Researcher: The target is a protein from Gammaproteobacteria containing a HicB-like antitoxin domain. Its site consists mainly of strands and neighbouring loops, with a helix also contributing.

The target sequence is: MRYLGYVEAGSDAYATSVVLPDFPGCFSAVDNEQDLNAAVQEAVELHFEGEDFDLPTPMTLSEAQNSSNFDYQGVWMWFEIDTDKISTKLQRVNITIPTNILTKLDALAGSQHTSRSGMVRQLVEKF

The starting nanobody is: QVQLQESGGGLVQAGGSLRLSCAASGYTDDALFMAWYRQAPGKEREFVAAITSRGVSFYADSVKGRFTISRDNAKNTVYLQMNSLKPEDTAVYYCAARVRENYRGRLYWGQGTQVTVSS

This is the structural model for those sequences.
């Protein structure tokens, strides 16, 4: 599925950056533009990490151009997102863990600005 | 080490205005994006506004037309001008930045500033 990204080309002083408005708060940057597609895929995967929401419907190019506050320097590009790598199926499970461990888990979740479930996912994915 | 410090939070009546500031230090010449997020008690963090290195701004629908993000590169500071404030805007506001040194890493976060809007 393809989503628009607003890309500002880098220089010796700045990395190439991309913002994906269909995913609020989803930003990425690369020093090597050959890495841009992989960085966008990773940023979208991280955006869904620990979150319980559906994939948004992609905005049109006309809608994207109307959302900008400035008239140029970046370009809109299409990015193919592998949605199979984004789990949209959540399962509710019940677990029993010691109270002191639960307290640590919730403290970690707060420090990472995520939910309890999101922190469990991050810990498993880091291993 | 990149450090972000928010300021300008406080108590304000509905319909009022506040200006938040976020001063960046450390590798601040390499900041690629600066953004504001907020988190109300018992809710998930939500995106508020972002500004790119070249001054392109993005807003959440809930604040569009009322909030303005701006950036002063000479001071390494991002601002959030919040007008027509509503009780629903009550939250801890966090500044976030991405820097060049970690082009595929997570955002750097400030400690947050409390904004309380009373009716």
């Amino acid at each position: 599925m393809r989503y628009l990204g607003y890309v500002e080309a880098g220089s010796d002083a700045y990395a190439t950056s991309v913002v994906l408005p269909d995913f609020p708060g989803c930003f990425s940057a690369v020093d090597n533009e050959q890495d841009l597609n992989a960085a966008v895929q990773e940023a979208v995967e991280l955006h869904f990490e620990g979150e319980d929401f559906d994939l948004p419907t992609p905005m049109t190019l006309s809608e994207a151009q109307n959302s900008s506050n400035f008239d140029y320097q970046g370009v809109w590009m299409w990015f193919e997102i592998d949605t199979d790598k984004i789990s949209t199926k959540l399962q509710r499970v019940n677990i029993t863990i010691p109270t002191n461990i639960l307290t640590k888990l919730d403290a970690l979740a707060g420090s990472q600005h995520t939910s309890r479930s999101g922190m469990v996912r991050q810990l498993v994915e880091k291993f | 080490q990149v450090q972000l410090q928010e300021s300008g939070g406080g108590l304000v009546q509905a319909g009022g205005s506040l200006r938040l500031s976020c001063a960046a230090s450390g590798y601040t010449d390499d900041a690629l994006f600066m953004a504001w997020y907020r988190q109300a008690p018992g809710k998930e963090r939500e995106f508020v506004a972002a500004i790119t290195s070249r001054g392109v701004s993005f807003y959440a629908d809930s604040v569009k037309g009322r909030f303005t993000i701006s950036r002063d590169n000479a001071k390494n500071t991002v601002y959030l001008q919040m007008n027509s404030l509503k009780p629903e805007d009550t939250a801890v506001y966090y500044c976030a930045a991405r820097v060049r040194e970690n082009y595929r890493g997570r955002l750097y976060w400030g400690q947050g500033t409390q904004v309380t809007v009373s009716s």

Modeller: Every structure and outcome here is computed, with no measured affinity behind it. Numbering is sequential along each chain and follows no antibody scheme.

Researcher: The binder's Gly55, in CDR2, makes no lasting target contact. What does p.Gly55Ser do?

Modeller: Predicted affinity is about the same, so glycine stays. Serine finds no steady partner either, which probably explains the tie despite some shifting contacts elsewhere.

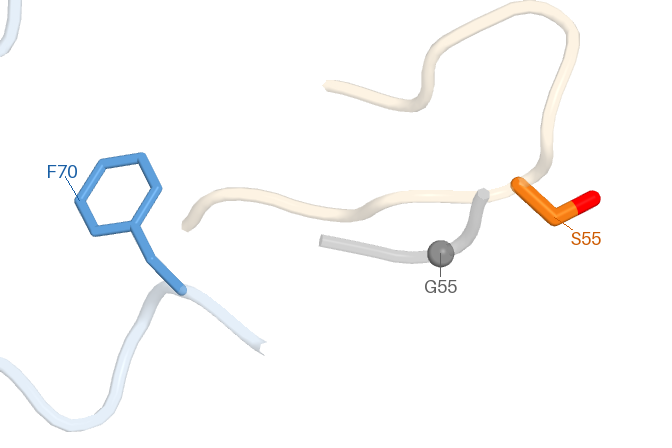
Mutation p.Gly55Ser is shown near target Phe70, with the old side chain gray, the new one orange and target residues blue. In every panel, a dashed line is a polar contact in that particular model; only those that persist from model to model count as bonds in the text.

Researcher: In CDR1, Phe33 rests against target Ser17, Phe27 and Ser28. What about p.Phe33Gly?

Modeller: It comes out roughly level and is not kept. The ring may be dispensable, but this mutant cannot be placed reliably, so contacts cannot explain the result.

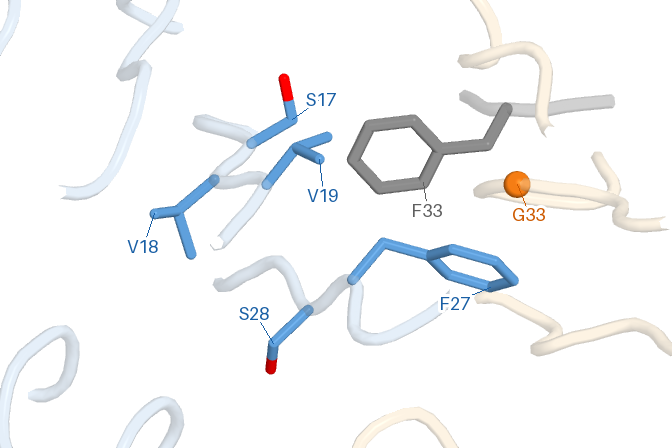
Mutation p.Phe33Gly is shown with target Ser17, Phe27 and Ser28.

Researcher: And p.Thr52Val + p.Arg100Gln? Thr52 in CDR2 hydrogen-bonds to target Glu8. Arg100 in CDR3 forms a salt bridge with target Asp31, bonds to the backbone of Asp12 and Ala13, and touches Tyr14 and Ala15.

Modeller: The pair comes out behind in the prediction, with an uncertain pose. Losing a hydroxyl and a positive charge may cost polar contacts, but neither mutation can be blamed individually.

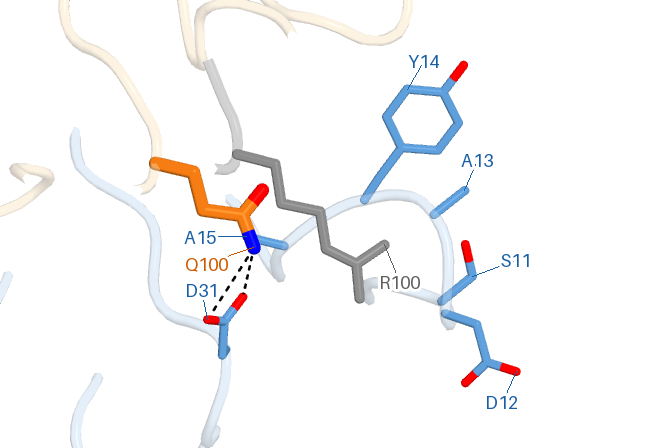
Mutation p.Arg100Gln is shown with target Asp12, Ala13 and Asp31.

Researcher: Returning to the binder's ring against target Ser17, Phe27 and Ser28, how does p.Phe33Ile fare?

Modeller: Predicted affinity is higher, making this the best design so far. Ile33 keeps only the Phe27 contact, while binder Arg106 gains contact with target Leu46 and a salt bridge to Glu49. A compact, branched side chain may let the surrounding interface settle differently.

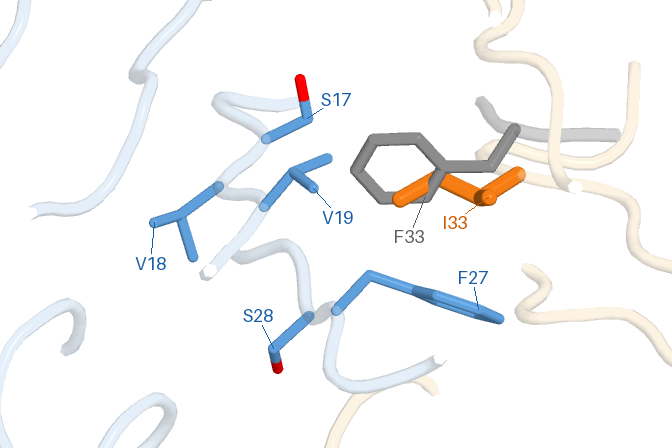
Mutation p.Phe33Ile is shown with target Ser17, Val19, Phe27 and Ser28.

Researcher: In that design, Tyr103 of CDR3 lies against target Ala29 and Val30. What happens with p.Tyr103Gly?

Modeller: It falls behind in the prediction and has no dependable pose. Glycine removes packing surface and may also make the loop too flexible.

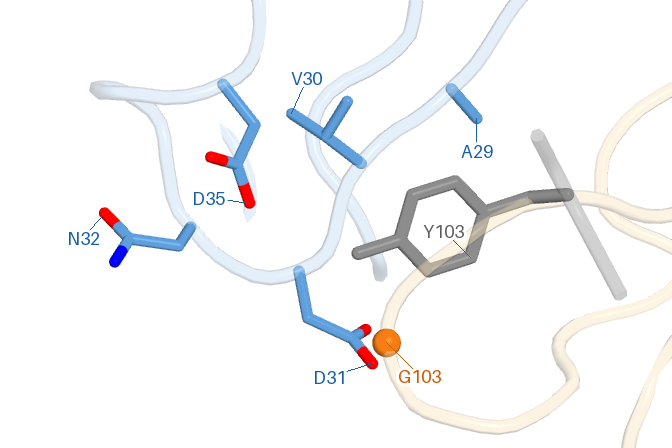
Mutation p.Tyr103Gly is overlaid on the earlier pose, near target Ala29, Val30 and Asp31.

Researcher: Binder Thr52 now only grazes target Glu8 and Val19. What about p.Thr52Arg?

Modeller: Predicted affinity is lower, and the placement is uncertain. Arginine could in principle pair with Glu8, but its long, charged side chain may not fit beside the nonpolar Val19.

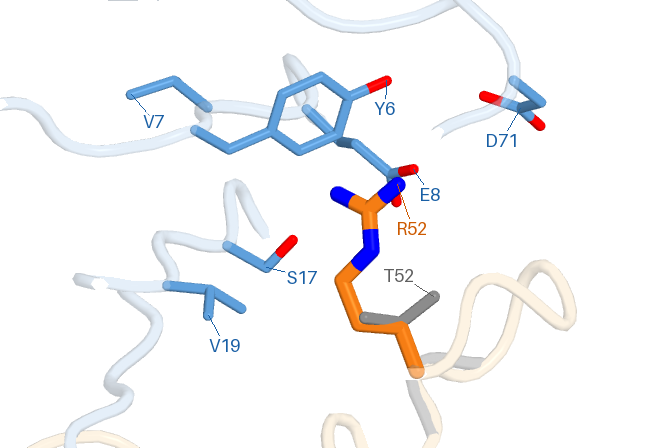
Mutation p.Thr52Arg is overlaid on the earlier pose, near target Tyr6, Glu8 and Val19.

Researcher: And p.Thr52Leu, at the same lightly engaged position?

Modeller: The prediction is essentially unchanged, so threonine stays. Leucine contacts target Tyr6, Glu8 and Val19. There seems to be room for it, though the added packing may only offset the lost hydroxyl.

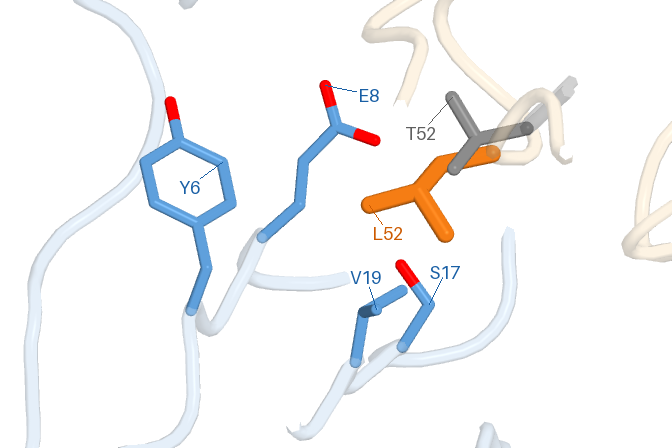
Mutation p.Thr52Leu is shown with target Tyr6, Glu8 and Val19.

Researcher: Arg98 in CDR3 leans on target Phe27 and hydrogen-bonds to its backbone. What does p.Arg98Phe do?

Modeller: It comes out far ahead in the prediction and joins Ile33 in the best design so far. Phe98 spans target Phe27, Ser28 and Ala29. A ring probably suits this largely nonpolar strand because it covers it without burying a charge. Elsewhere, binder Arg104 reaches target Ala39, while binder Tyr103 leaves target Ala29 and Val30.

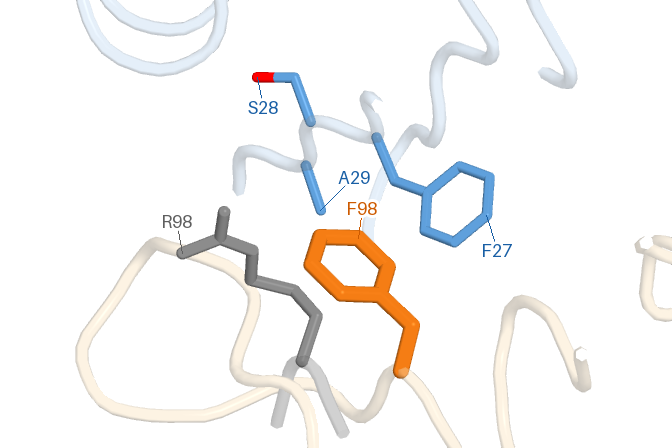
Mutation p.Arg98Phe is shown with target Phe27, Ser28 and Ala29.

Researcher: Gly105 in CDR3 just brushes target Ala29. How does p.Gly105Ile compare?

Modeller: Predicted affinity is much lower, and no reliable pose emerges. Isoleucine may crowd the strand, or the loop may need a backbone shape that glycine adopts more easily.

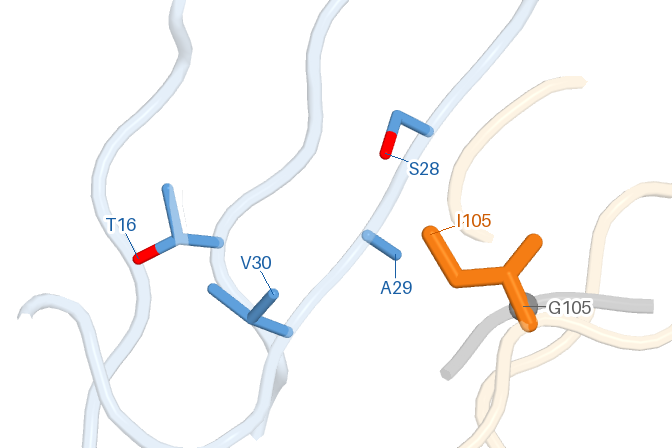
Mutation p.Gly105Ile is overlaid on the earlier pose, near target Ser28, Ala29 and Val30.

Researcher: What about p.Val56Thr + p.Ser57Thr in CDR2? Val56 sits against target Tyr6, Phe70 and Tyr72, while Ser57 skims target Ser68 and Asn69.

Modeller: This mutant comes out far behind in the prediction. Thr56 hydrogen-bonds to target Tyr6 and Glu8 and touches Asn69, but loses Phe70 and Tyr72. Thr57 hardly reaches Asn69. The new bonds may not repay the lost packing against aromatic rings, although the two mutations' effects cannot be separated.

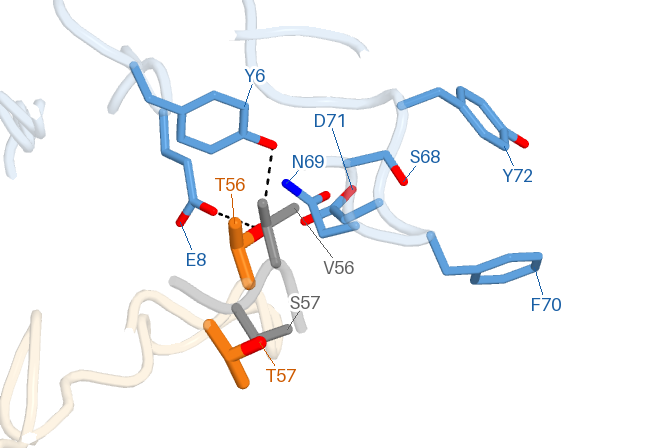
Mutations p.Val56Thr + p.Ser57Thr are shown with target Tyr6, Glu8, Asn69, Phe70 and Tyr72.

Researcher: Binder Phe98 covers target Phe27, Ser28 and Ala29. What follows from p.Phe98Gln?

Modeller: Much lower predicted affinity. Glutamine retains only Ser28. Binder Tyr103 returns to target Ala29 and Val30 and bonds to Asp31, without making up the loss. Together with the arginine comparison, this suggests that the strand prefers a broad nonpolar partner.

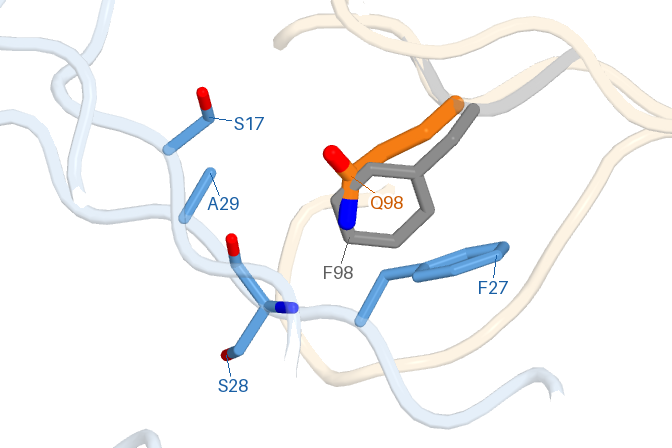
Mutation p.Phe98Gln is shown with target Phe27, Ser28 and Ala29.

Researcher: Phe58 in CDR2 nestles among target Tyr6, Val19, Pro21 and Trp76. What about p.Phe58Val?

Modeller: The prediction puts it far behind, without a trustworthy pose. Valine is also hydrophobic, but probably too short to span that patch.

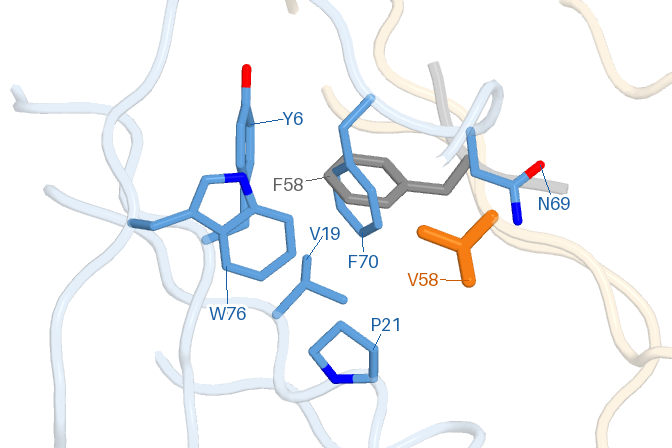
Mutation p.Phe58Val is shown with target Tyr6, Val19, Pro21 and Trp76.

Researcher: Back at the binder glycine that brushes target Ala29, how does p.Gly105Leu do?

Modeller: It comes out far behind in the prediction, with its placement unresolved. Leucine and isoleucine branch differently yet fare alike, which points to bulk or the loss of glycine's flexibility.

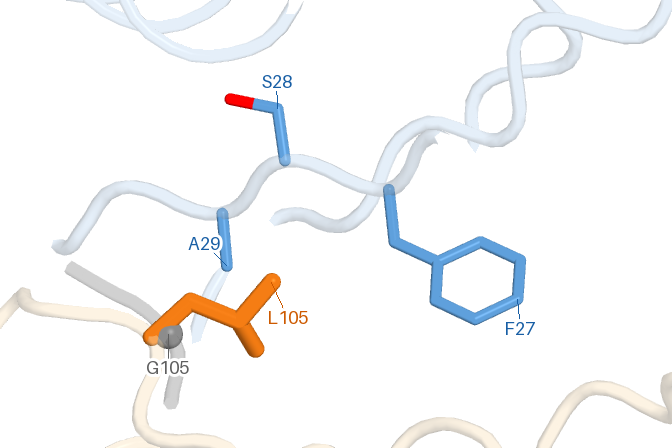
Mutation p.Gly105Leu is overlaid on the earlier pose, near target Phe27, Ser28 and Ala29.

Researcher: Arg54 in CDR2 touches target Glu8 and Gln73, hydrogen-bonding to Gln73 and the Ala9 backbone. What does p.Arg54Tyr change?

Modeller: Predicted affinity holds about steady, and arginine stays. Tyrosine keeps both packing contacts without the hydrogen bonds, suggesting that neither those bonds nor the charge is essential.

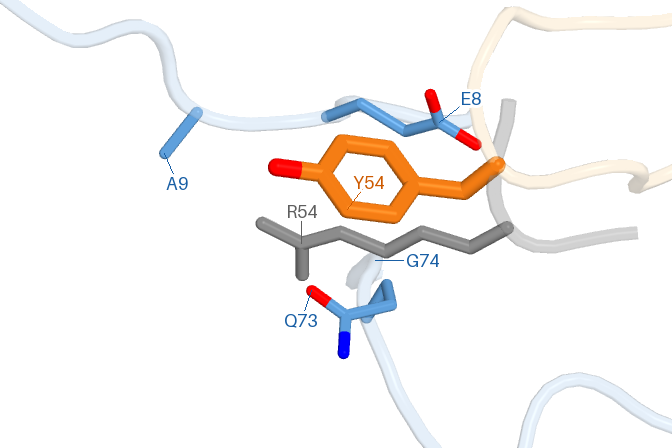
Mutation p.Arg54Tyr is shown with target Glu8, Ala9 and Gln73.

Researcher: Binder Ile33 now contacts target Val19 and Phe27. What about p.Ile33Leu?

Modeller: Predicted affinity is far lower. Leucine keeps Phe27 but loses Val19, and binder Arg104 loses target Ala39. Since the two side chains are isomers, shape is the likely cause. Simple contact loss is an incomplete explanation, given that glycine ties with phenylalanine here in the starting design.

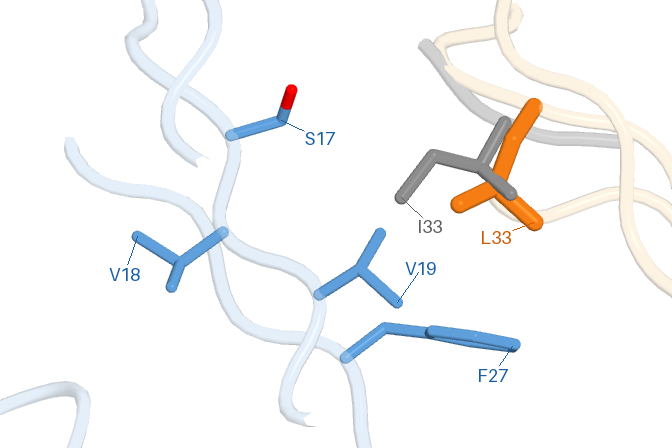
Mutation p.Ile33Leu is shown with target Val19 and Phe27.

Researcher: Consider p.Arg100Tyr + p.Tyr103Pro in CDR3. Arg100 touches target Ala15, bonds to the Ala13 backbone and forms a salt bridge with Asp31, which binder Tyr103 also contacts.

Modeller: The pair comes out ahead in the prediction, and both enter the best design so far. Tyr100 lies across target Ala15, Ala29, Val30 and Asp31 and hydrogen-bonds to the Asp31 backbone. Pro103 only grazes Ala29 and Val30. The new ring may more than replace the salt bridge, while proline, unlike glycine, may stiffen the loop. Neither mutation can take the credit alone.

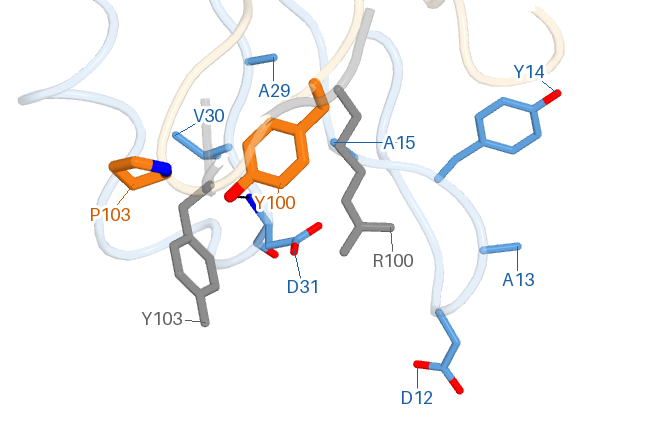
Mutations p.Arg100Tyr + p.Tyr103Pro are shown with target Ala15, Ala29, Val30 and Asp31.

Researcher: Ser57 in CDR2 now makes glancing contact with target Phe70. What does p.Ser57Ile do?

Modeller: It is about level in the prediction and is not carried forward. Isoleucine merely skims target Asn69, so its extra surface probably goes unused. Binder Ile33 also loses target Val19 here, so that contact alone seems not to be decisive.

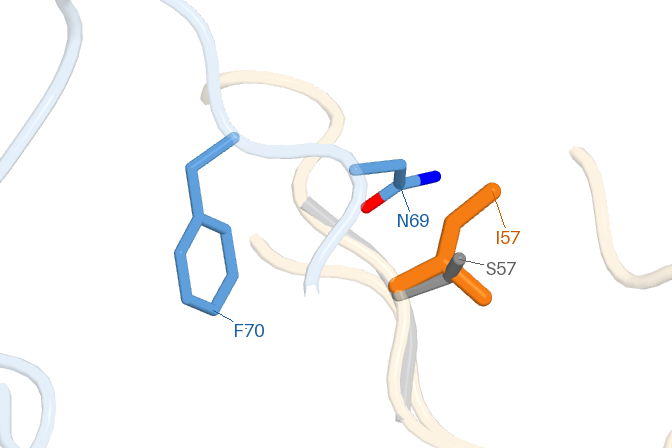
Mutation p.Ser57Ile is shown with target Asn69 and Phe70.

Researcher: Which design is best overall?

Modeller: The one carrying p.Phe33Ile + p.Arg98Phe + p.Arg100Tyr + p.Tyr103Pro. It comes out far ahead of the start in the prediction, with a confidently modelled interface.

Its sequence is: QVQLQESGGGLVQAGGSLRLSCAASGYTDDALIMAWYRQAPGKEREFVAAITSRGVSFYADSVKGRFTISRDNAKNTVYLQMNSLKPEDTAVYYCAAFVYENPRGRLYWGQGTQVTVSS

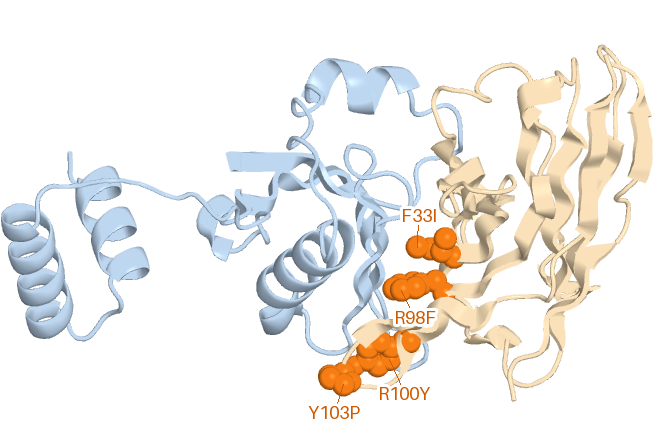
The whole final complex is shown with the target pale blue, the binder pale orange and side chains that differ from the start as orange spheres.

Researcher: What does this target want from a binder?

Modeller: The predictions favor well-fitted nonpolar cover for the target strand from Phe27 to Val30. On the binder, that means phenylalanine at 98, isoleucine at 33, and Tyr100 paired with Pro103. They also favor a large ring at binder position 58 against target Tyr6, Val19, Pro21 and Trp76, and probably a nonpolar Val56 beside target Tyr6 and Phe70.

Polar contacts surround this modelled core: binder Thr52 bonds to target Glu8, framework Tyr37 bonds to the target's Gly25 backbone, and binder Arg104 pairs with target Asp35 and Glu42. No mutant tests the latter two positions. Binder positions 54, 55 and 57 tolerate the single substitutions tried, without gain.

In the binder, the predictions argue against bulk at 105, arginine at 52, glycine at 103, a smaller side chain at 58, and arginine or glutamine at 98. At 33, even the close substitute leucine is strongly disfavored.